Engineer: The target is a MarR family transcriptional regulator from Leptospira: MKRKAKKGDALLELLKVFLENPGLSFSRRVLQKRIRKTVRTTNYNLNRLVKSGIIRREGSILYTLSERYYLKFVHNGGKRI

The starting binder is a nanobody: QVQLVESVGGLVQPGDSLRLSCAASGPTFDSYLFAWFRQVPGKEREFVSHININGNAAYADSVEGRFTISRDSAKRTVYLQMNTLAPEDTAAYYCAAASSFNFGRVRPENYESWGQGTLVTVSS

Predicted complex (target, then binder):
Amino acid sequence: MKRKAKKGDALLELLKVFLENPGLSFSRRVLQKRIRKTVRTTNYNLNRLVKSGIIRREGSILYTLSERYYLKFVHNGGKRI
Amino acid sequence: QVQLVESVGGLVQPGDSLRLSCAASGPTFDSYLFAWFRQVPGKEREFVSHININGNAAYADSVEGRFTISRDSAKRTVYLQMNTLAPEDTAAYYCAAASSFNFGRVRPENYESWGQGTLVTVSS
């Protein structure tokens, strides 16, 4: 069964960015542009992902997949060649 | 351990473009994440861009849309294409490498190998 496209779920769109780009870091500005949401909605959902431990802040303005989930990705899908 | 050597930088005018290259010697080019950092005297090294083993890239806000990082496995070389240069881009530019298993990719201390640095000056 083909999944229908869903717009508007900012949390899932943010998660997709981090899972598709393991080990990379993104600013709120870049993330907002990618998910096409307001600053308020983007910040709200980034804070949820940080609080849940899925992503973490790097310095004051960047976000990346947390170490725990990054290491899982490297072991499962990004194995060292 | 990989050894990194940056190309010669340069003196350019505002609005110009410049391409830096970083030759990587040693085993296992394809297992490394690469980054560019820059440093203005008296300040800490600043993250510019990084590229993972899959070729996906991300950028600091200050350069996003103007700079492009790329990697060429056949030439064992990492590039930084810098377009629309401005005086605030003046810095020593460093390429850096880390194993794909390292975490914290925007901090200099997470990179195990560094080039010597190359100066880019954008006249004011």
């Amino acid at each position: 069964m083909k999944r229908k496209a869903k717009k508007g779920d900012a949390l899932l769109e943010l998660l997709k960015v981090f899972l598709e780009n393991p080990g990379l870091s993104f600013s709120r500005r870049v993330l907002q542009k990618r998910i096409r949401k307001t600053v308020r909605t983007t910040n709200y959902n980034l804070n949820r992902l940080v609080k849940s431990g899925i992503i973490r802040r790097e310095g004051s303005i960047l976000y990346t997949l947390s170490e725990r989930y990054y290491l899982k990705f490297v072991h499962n899908g990004g194995k060292r060649i | 351990q990989v050894q990194l050597v940056e190309s010669v930088g340069g003196l350019v005018q505002p609005g110009d473009s410049l391409r830096l290259s970083c030759a990587a010697s040693g085993p296992t080019f394809d297992s490394y994440l690469f980054a560019w950092f820059r440093q203005v005297p008296g300040k800490e090294r600043e993250f510019v861009s990084h590229i993972n083993i899959n070729g996906n890239a991300a950028y600091a806000d200050s350069v996003e849309g103007r700079f492009t990082i790329s990697r060429d496995s056949a030439k064992r070389t990492v590039y930084l294409q810098m377009n629309t240069l401005a005086p605030e881009d003046t810095a020593a530019y460093y390429c850096a490498a880390a194993s794909s298993f390292n975490f914290g990719r925007v901090r200099p201390e997470n990179y195990e190998s560094w080039g010597q640095g190359t100066l880019v000056t954008v006249s004011s």

With each chain numbered sequentially, how does it sit?

Analyst: All structures and binding changes here are computed, not measured. The binder's CDR2 lies along the target's P22 to F26 loop, while framework D61 and E64 reach target S27, R29 and V30. CDR3 spans the strand residues R56, E58 and L62 and the helix carrying Y70.

Engineer: The first design changes F to Y at position 103 and V to S at 106. F103 packs against target R56, L65, E67 and Y70, and V106 against E58 and L62. Summarise the predicted consequence.

Analyst: Greatly enhanced binding is predicted, making this the incumbent, the base for further mutations. Y103 hydrogen-bonds to the backbone of target L65 and E67, and S106 to E58. The added hydroxyls may satisfy polar partners, though neither mutation can take sole credit.

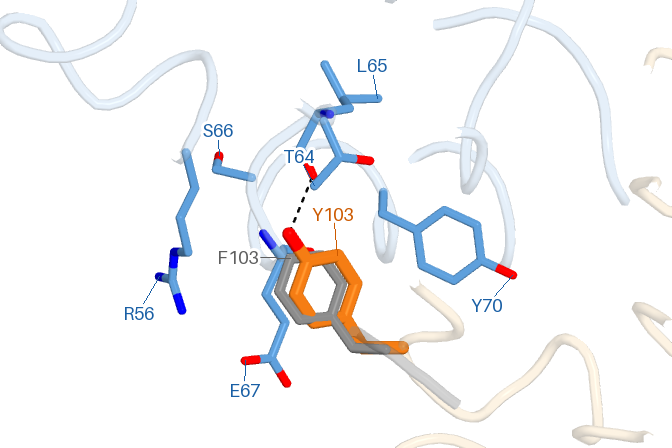
F to Y at 103 near target L65, E67 and Y70, with the old side chain gray, the new orange and the target blue. Dashes in these pictures mark polar contacts in a single prediction; the text goes by what most predictions agree on, which may be fewer bonds.

Engineer: Does I to L at 53, where the CDR2 isoleucine touches target F73, push predicted affinity up or down?

Analyst: Neither, it seems, so the incumbent stays. Leucine meets target G78 instead, perhaps trading one modest hydrophobic contact for another.

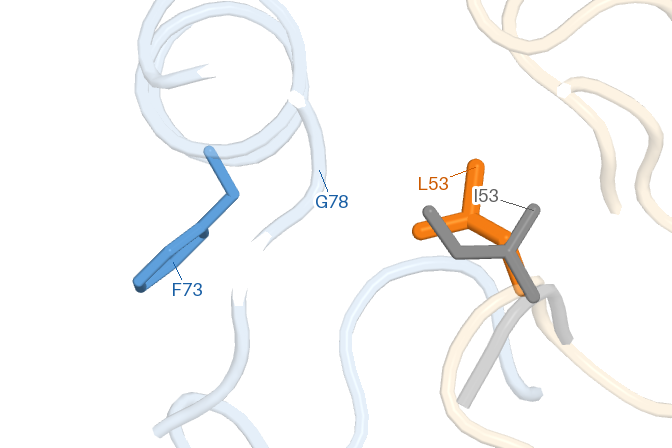
I to L at 53, with target F73 and G78.

Engineer: Take L to F at 33, F to Y at 101 and S to D at 106. L33, in CDR1, grazes target G23 and Y70, F101 rests on V74, and S106 bonds to E58. Assess whether modelled binding suffers.

Analyst: It does, badly, and no reliable pose emerges. Aspartate could repel target E58, but the mutations aren't separated.

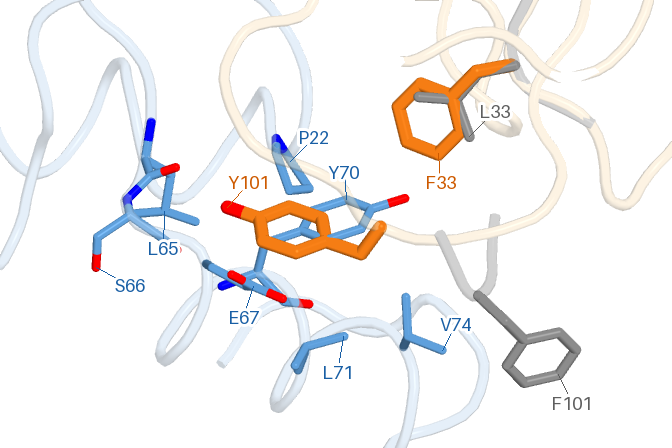
F to Y at 101 and L to F at 33, overlaid on the earlier pose near target Y70 and V74.

Engineer: In CDR2, N56 hydrogen-bonds to target N21 and the E20 backbone, and A58 lies against L24 and F26. Might N to T at 56 with A to N at 58 be expected to bind more poorly?

Analyst: Yes, far poorer binding is expected, with the binder's placement uncertain. Threonine may not reach asparagine's partners, and a polar amide may suit the hydrophobic patch badly.

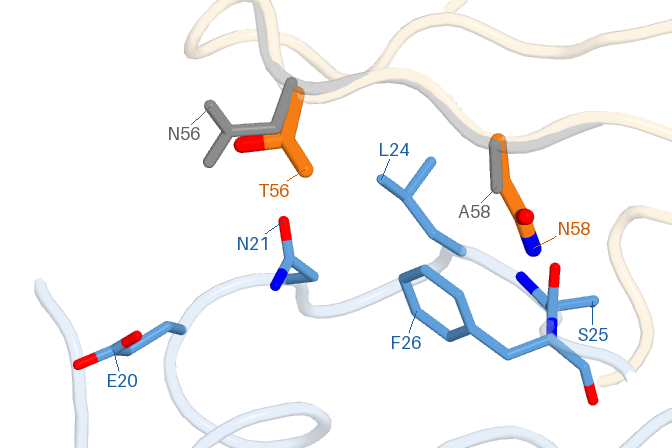
A to N at 58 and N to T at 56, overlaid on the earlier pose near target E20, L24 and F26.

Engineer: S100 bonds to target Y70 through its own backbone. Does S to K at 100 leave predicted binding unchanged?

Analyst: No, it goes up in the model, and this becomes the incumbent. K100 keeps that bond and packs against target V74, while binder F101 gains contact with H75. Lysine's long hydrocarbon stem plausibly covers more of the helix.

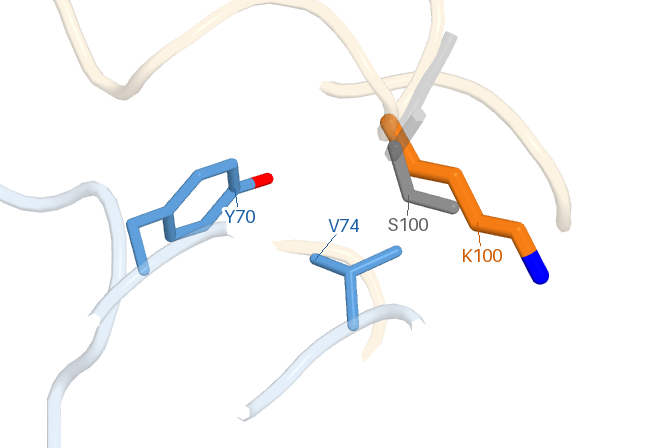
S to K at 100, with target Y70 and V74.

Engineer: Assume Y to R at 103 and S to D at 106. Y103 contacts target R56, S66, E67 and Y70, and S106 holds E58. Is binding predicted to drop?

Analyst: Yes, a steep drop is predicted, without a dependable pose. Both could bring like charges together: arginine near target R56, aspartate near E58.

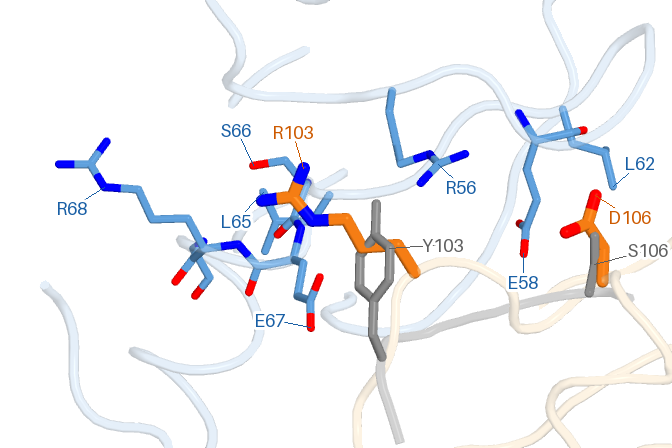
Y to R at 103 and S to D at 106, overlaid on the earlier pose near target R56, E58 and E67.

Engineer: Summarise the predicted effect of L to F at 33, Y to F at 103 and S to P at 106. L33 skims target Y70, Y103 bonds to the E67 backbone, and S106 to E58.

Analyst: Much reduced binding is predicted, and the pose is doubtful. Phenylalanine lacks tyrosine's hydroxyl, and proline has neither a hydroxyl nor a backbone NH to offer target E58. Any of the mutations could contribute.

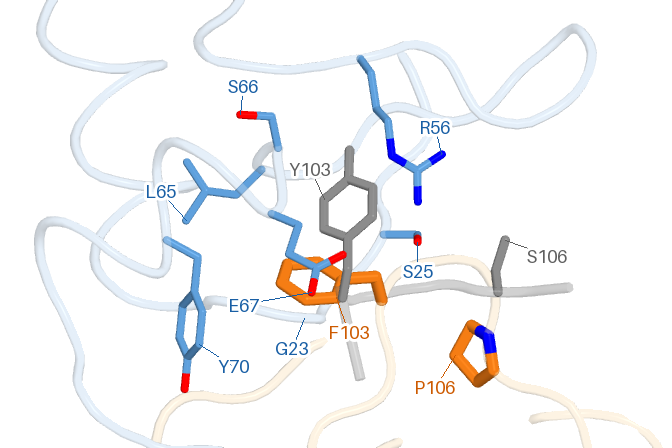
Y to F at 103 and S to P at 106, with target R56, E67 and Y70.

Engineer: What's your opinion of N to P at 56 with G to A at 104? N56 bonds to the target's E20 backbone, and G104 brushes G23 and E58. Is modelled affinity up or down?

Analyst: Far down in the prediction, with no settled placement. Proline gives up the side-chain amide, and even a methyl at 104 might strain CDR3.

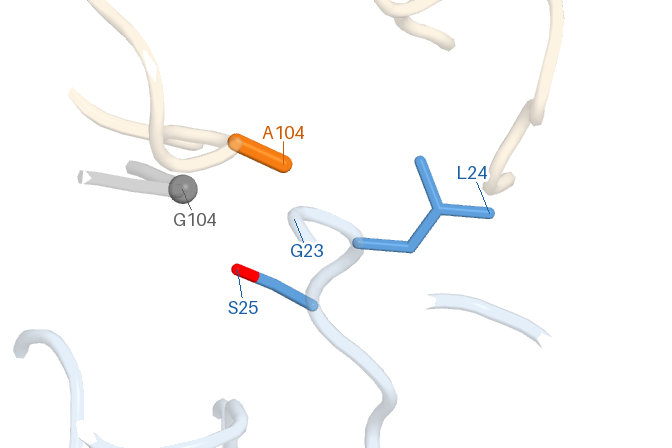
G to A at 104, with target G23, L24 and S25.

Engineer: Assess whether L to M at 33 with S to D at 106 damages predicted binding. L33 still just reaches target Y70, and S106 bonds to E58.

Analyst: It does; modelled binding suffers greatly and the pose is unresolved. Each design with D106 has fared this way, which suggests repulsion from target E58, though aspartate never appears alone.

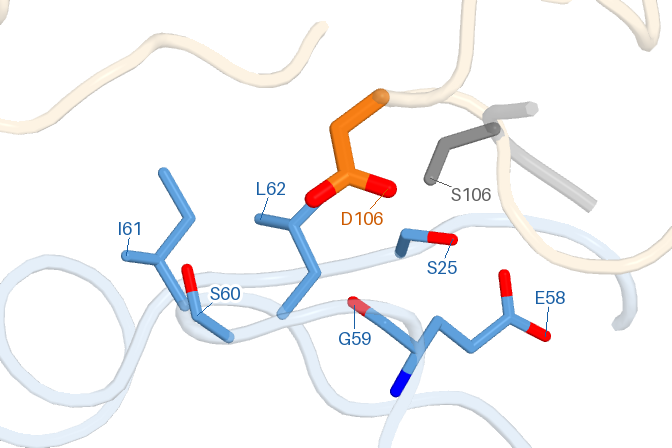
S to D at 106, with target S25, E58 and L62.

Engineer: Consider L to I at 33, I to V at 53 and S back to V at 106. L33 skirts target Y70, I53 now has no lasting contact, and S106 bonds to E58. Might poorer binding be expected?

Analyst: No, it is predicted to bind better and becomes the incumbent. V106 keeps a backbone bond to target E58 and packs against E58 and L62. I33 and V53 make no consistent contact, and Y103 loses its S66 contact and E67 bond. Valine's packing may help, but its share isn't isolated.

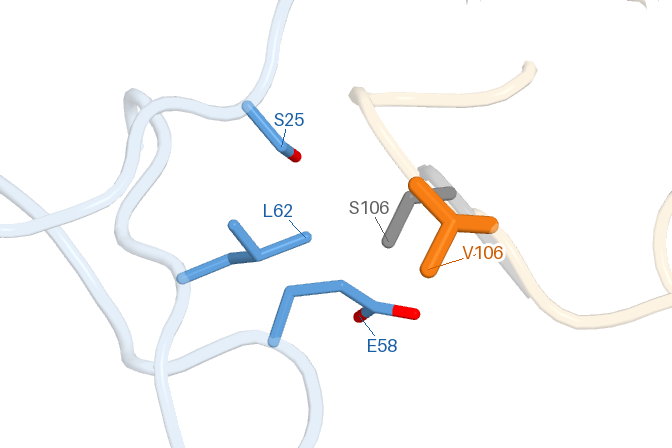
S to V at 106, with target S25, E58 and L62.

Engineer: Y103 now lies against target E67, Y70 and L71, its backbone bonded to R56. Does Y to K at 103 leave modelled binding unchanged?

Analyst: No, predicted binding goes down. Lysine retains only E67, although binder R105 gains contacts with target G23 and Y70. A flexible chain probably cannot replace the ring's broad surface.

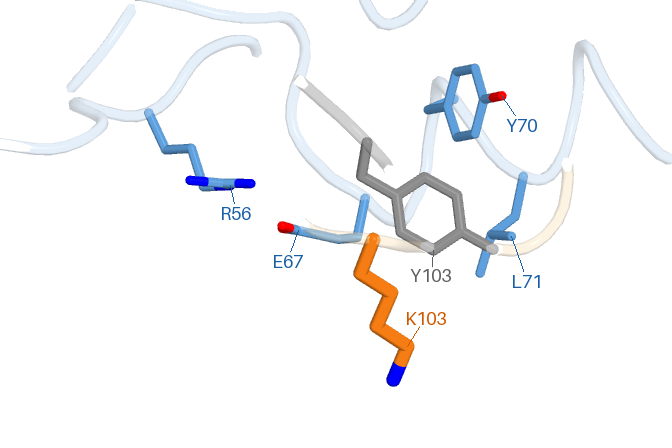
Y to K at 103, with target R56, E67, Y70 and L71.

Engineer: Assume I to N at 51, A to V at 57 and Y to M at 103. I51 grazes target L24, A57 grazes L24, F26 and R34, and Y103 sits against the helix. Is a drop predicted?

Analyst: Yes, a large one, and the model cannot place the binder reliably. Losing the ring may matter, as may either CDR2 mutation.

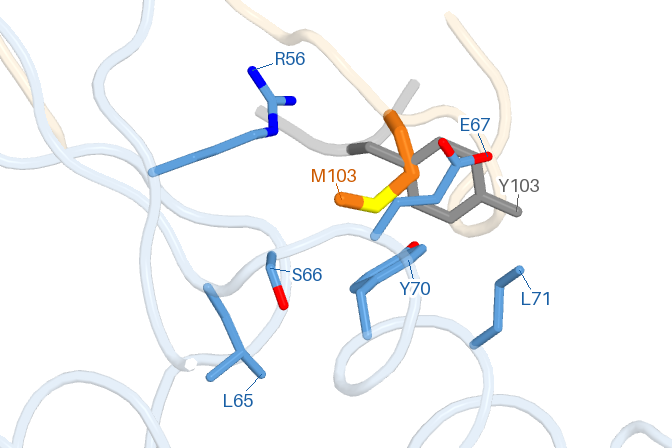
Y to M at 103, with target R56, E67 and Y70.

Engineer: Summarise the prediction for I to R at 51 with K to Q at 100. I51 lightly meets target L24, and K100's backbone bonds to Y70.

Analyst: Sharply reduced binding is predicted. R51 still skims L24, and Q100 keeps the bond and touches V74. Binder D61 loses a salt bridge to target R29, but other contacts appear, so the size of the loss is unexplained.

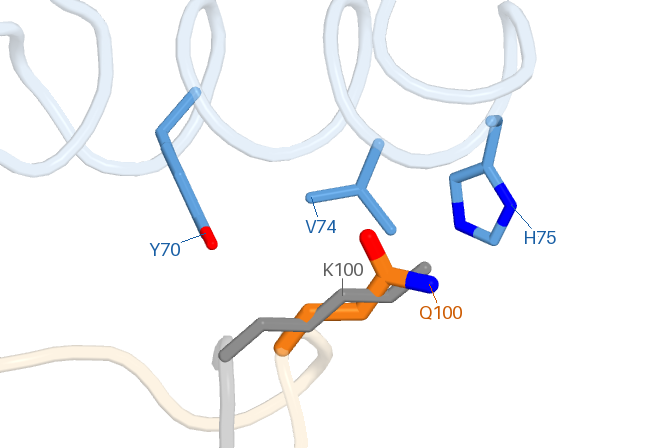
K to Q at 100, with target Y70, V74 and H75.

Engineer: Which way do A to D at 57, A to W at 58 and V to E at 106 push predicted affinity? The alanines face target L24 and F26, and V106 contacts E58 and L62.

Analyst: Far down, with no trustworthy pose computed. Charge and bulk may disrupt the hydrophobic patch, while glutamate could repel target E58.

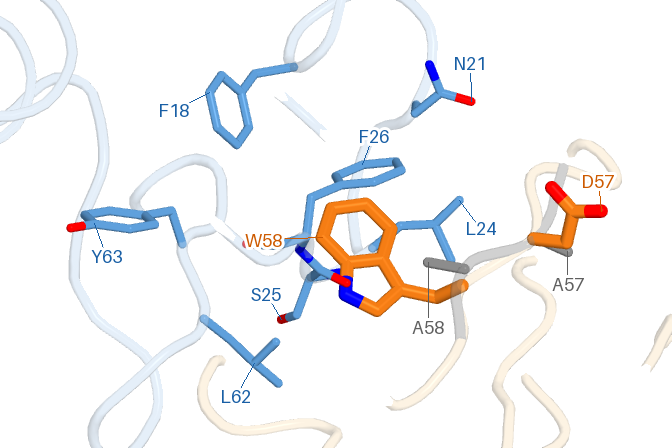
A to W at 58 and A to D at 57, overlaid on the earlier pose near target L24 and F26.

Engineer: Assess whether N to F at 56 with G to H at 104 damages modelled binding. N56 bonds to the target's E20 backbone, and G104's backbone to S25.

Analyst: It does; predicted binding suffers. F56 only brushes target E20, N21 and L24, while H104 bonds to the G23 backbone and contacts Y70. These apparently don't compensate for the original bonds and binder D61's salt bridge, also lost.

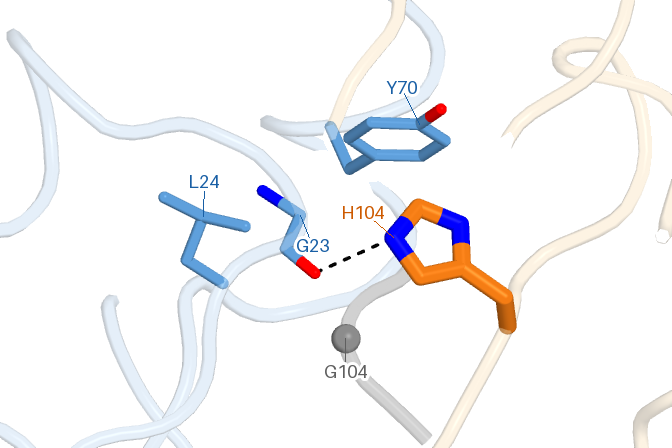
G to H at 104 near target G23 and Y70, with the old binder overlaid on the new pose.

Engineer: Might A to V at 57 alone be expected to bind more poorly? The alanine lightly touches target L24, F26 and R34.

Analyst: Yes, much poorer binding is expected. Valine's contacts look the same, but binder N56 loses its bond to target E20, even as Y103 gains bonds. Branching may distort CDR2, though the contacts hardly explain so large a fall.

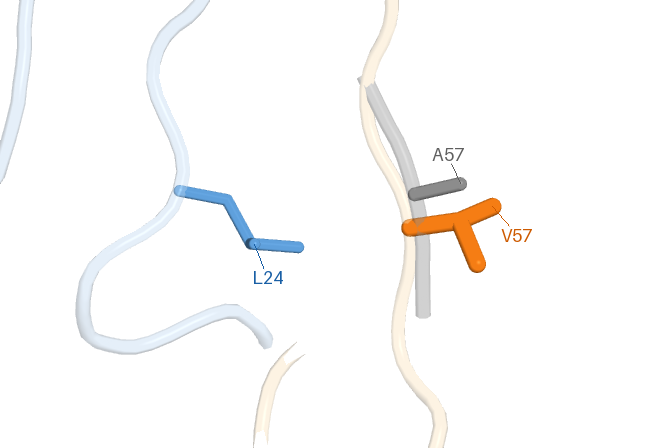
A to V at 57, with target L24.

Engineer: R105 leans on target E58 near the like-charged R56, and V106 contacts E58 and L62. Do R to Y at 105 and V to Y at 106 leave predicted binding unchanged?

Analyst: No, it falls steeply in the model, and the pose is uncertain. Adjacent rings may crowd the strand, outweighing any relief from repulsion.

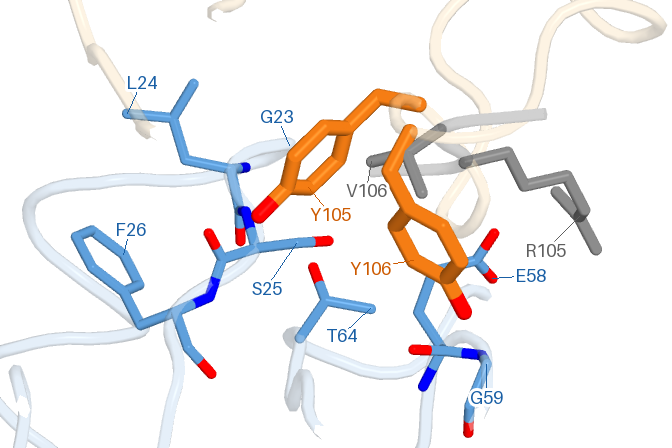
R to Y at 105 and V to Y at 106, overlaid on the earlier pose near target S25 and E58.

Engineer: Which design comes out best overall?

Analyst: The incumbent carrying I33, V53, K100 and Y103, with V106 restored. It is predicted to bind far better than the start, through a confidently modelled interface: QVQLVESVGGLVQPGDSLRLSCAASGPTFDSYIFAWFRQVPGKEREFVSHINVNGNAAYADSVEGRFTISRDSAKRTVYLQMNTLAPEDTAAYYCAAASKFNYGRVRPENYESWGQGTLVTVSS

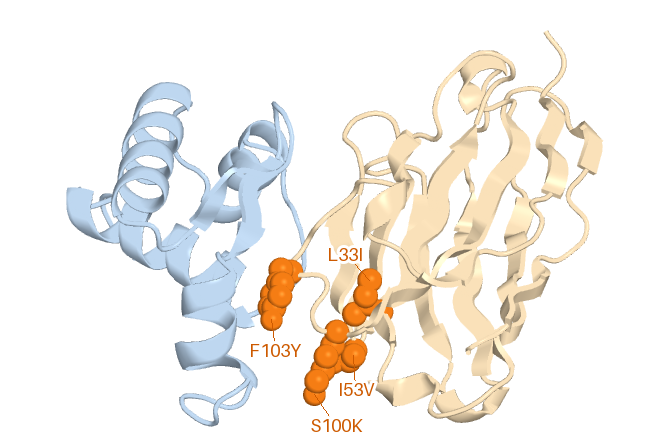
The final complex, target pale blue and binder pale orange, with side chains differing from the start as orange spheres.

Engineer: What does this target want from a binder?

Analyst: Along the target's Y70 helix, the predictions favor lysine at 100, phenylalanine at 101 and tyrosine at 103. Beside target E58 and L62 they favor a small, uncharged residue at 106, with G104 and R105 retained. Against the target's E20 to F26 stretch, the best design keeps hydrogen bonds from H50, N52 and N56, and small alanines at 57 and 58. Framework D61 pairs with target R29.

The clearest things to avoid are lysine at 103 and valine at 57, each predicted to weaken binding alone. Acids at 106, bulk at 58 or 104, and replacing N56 also look unfavorable, though that evidence comes only from combined mutations.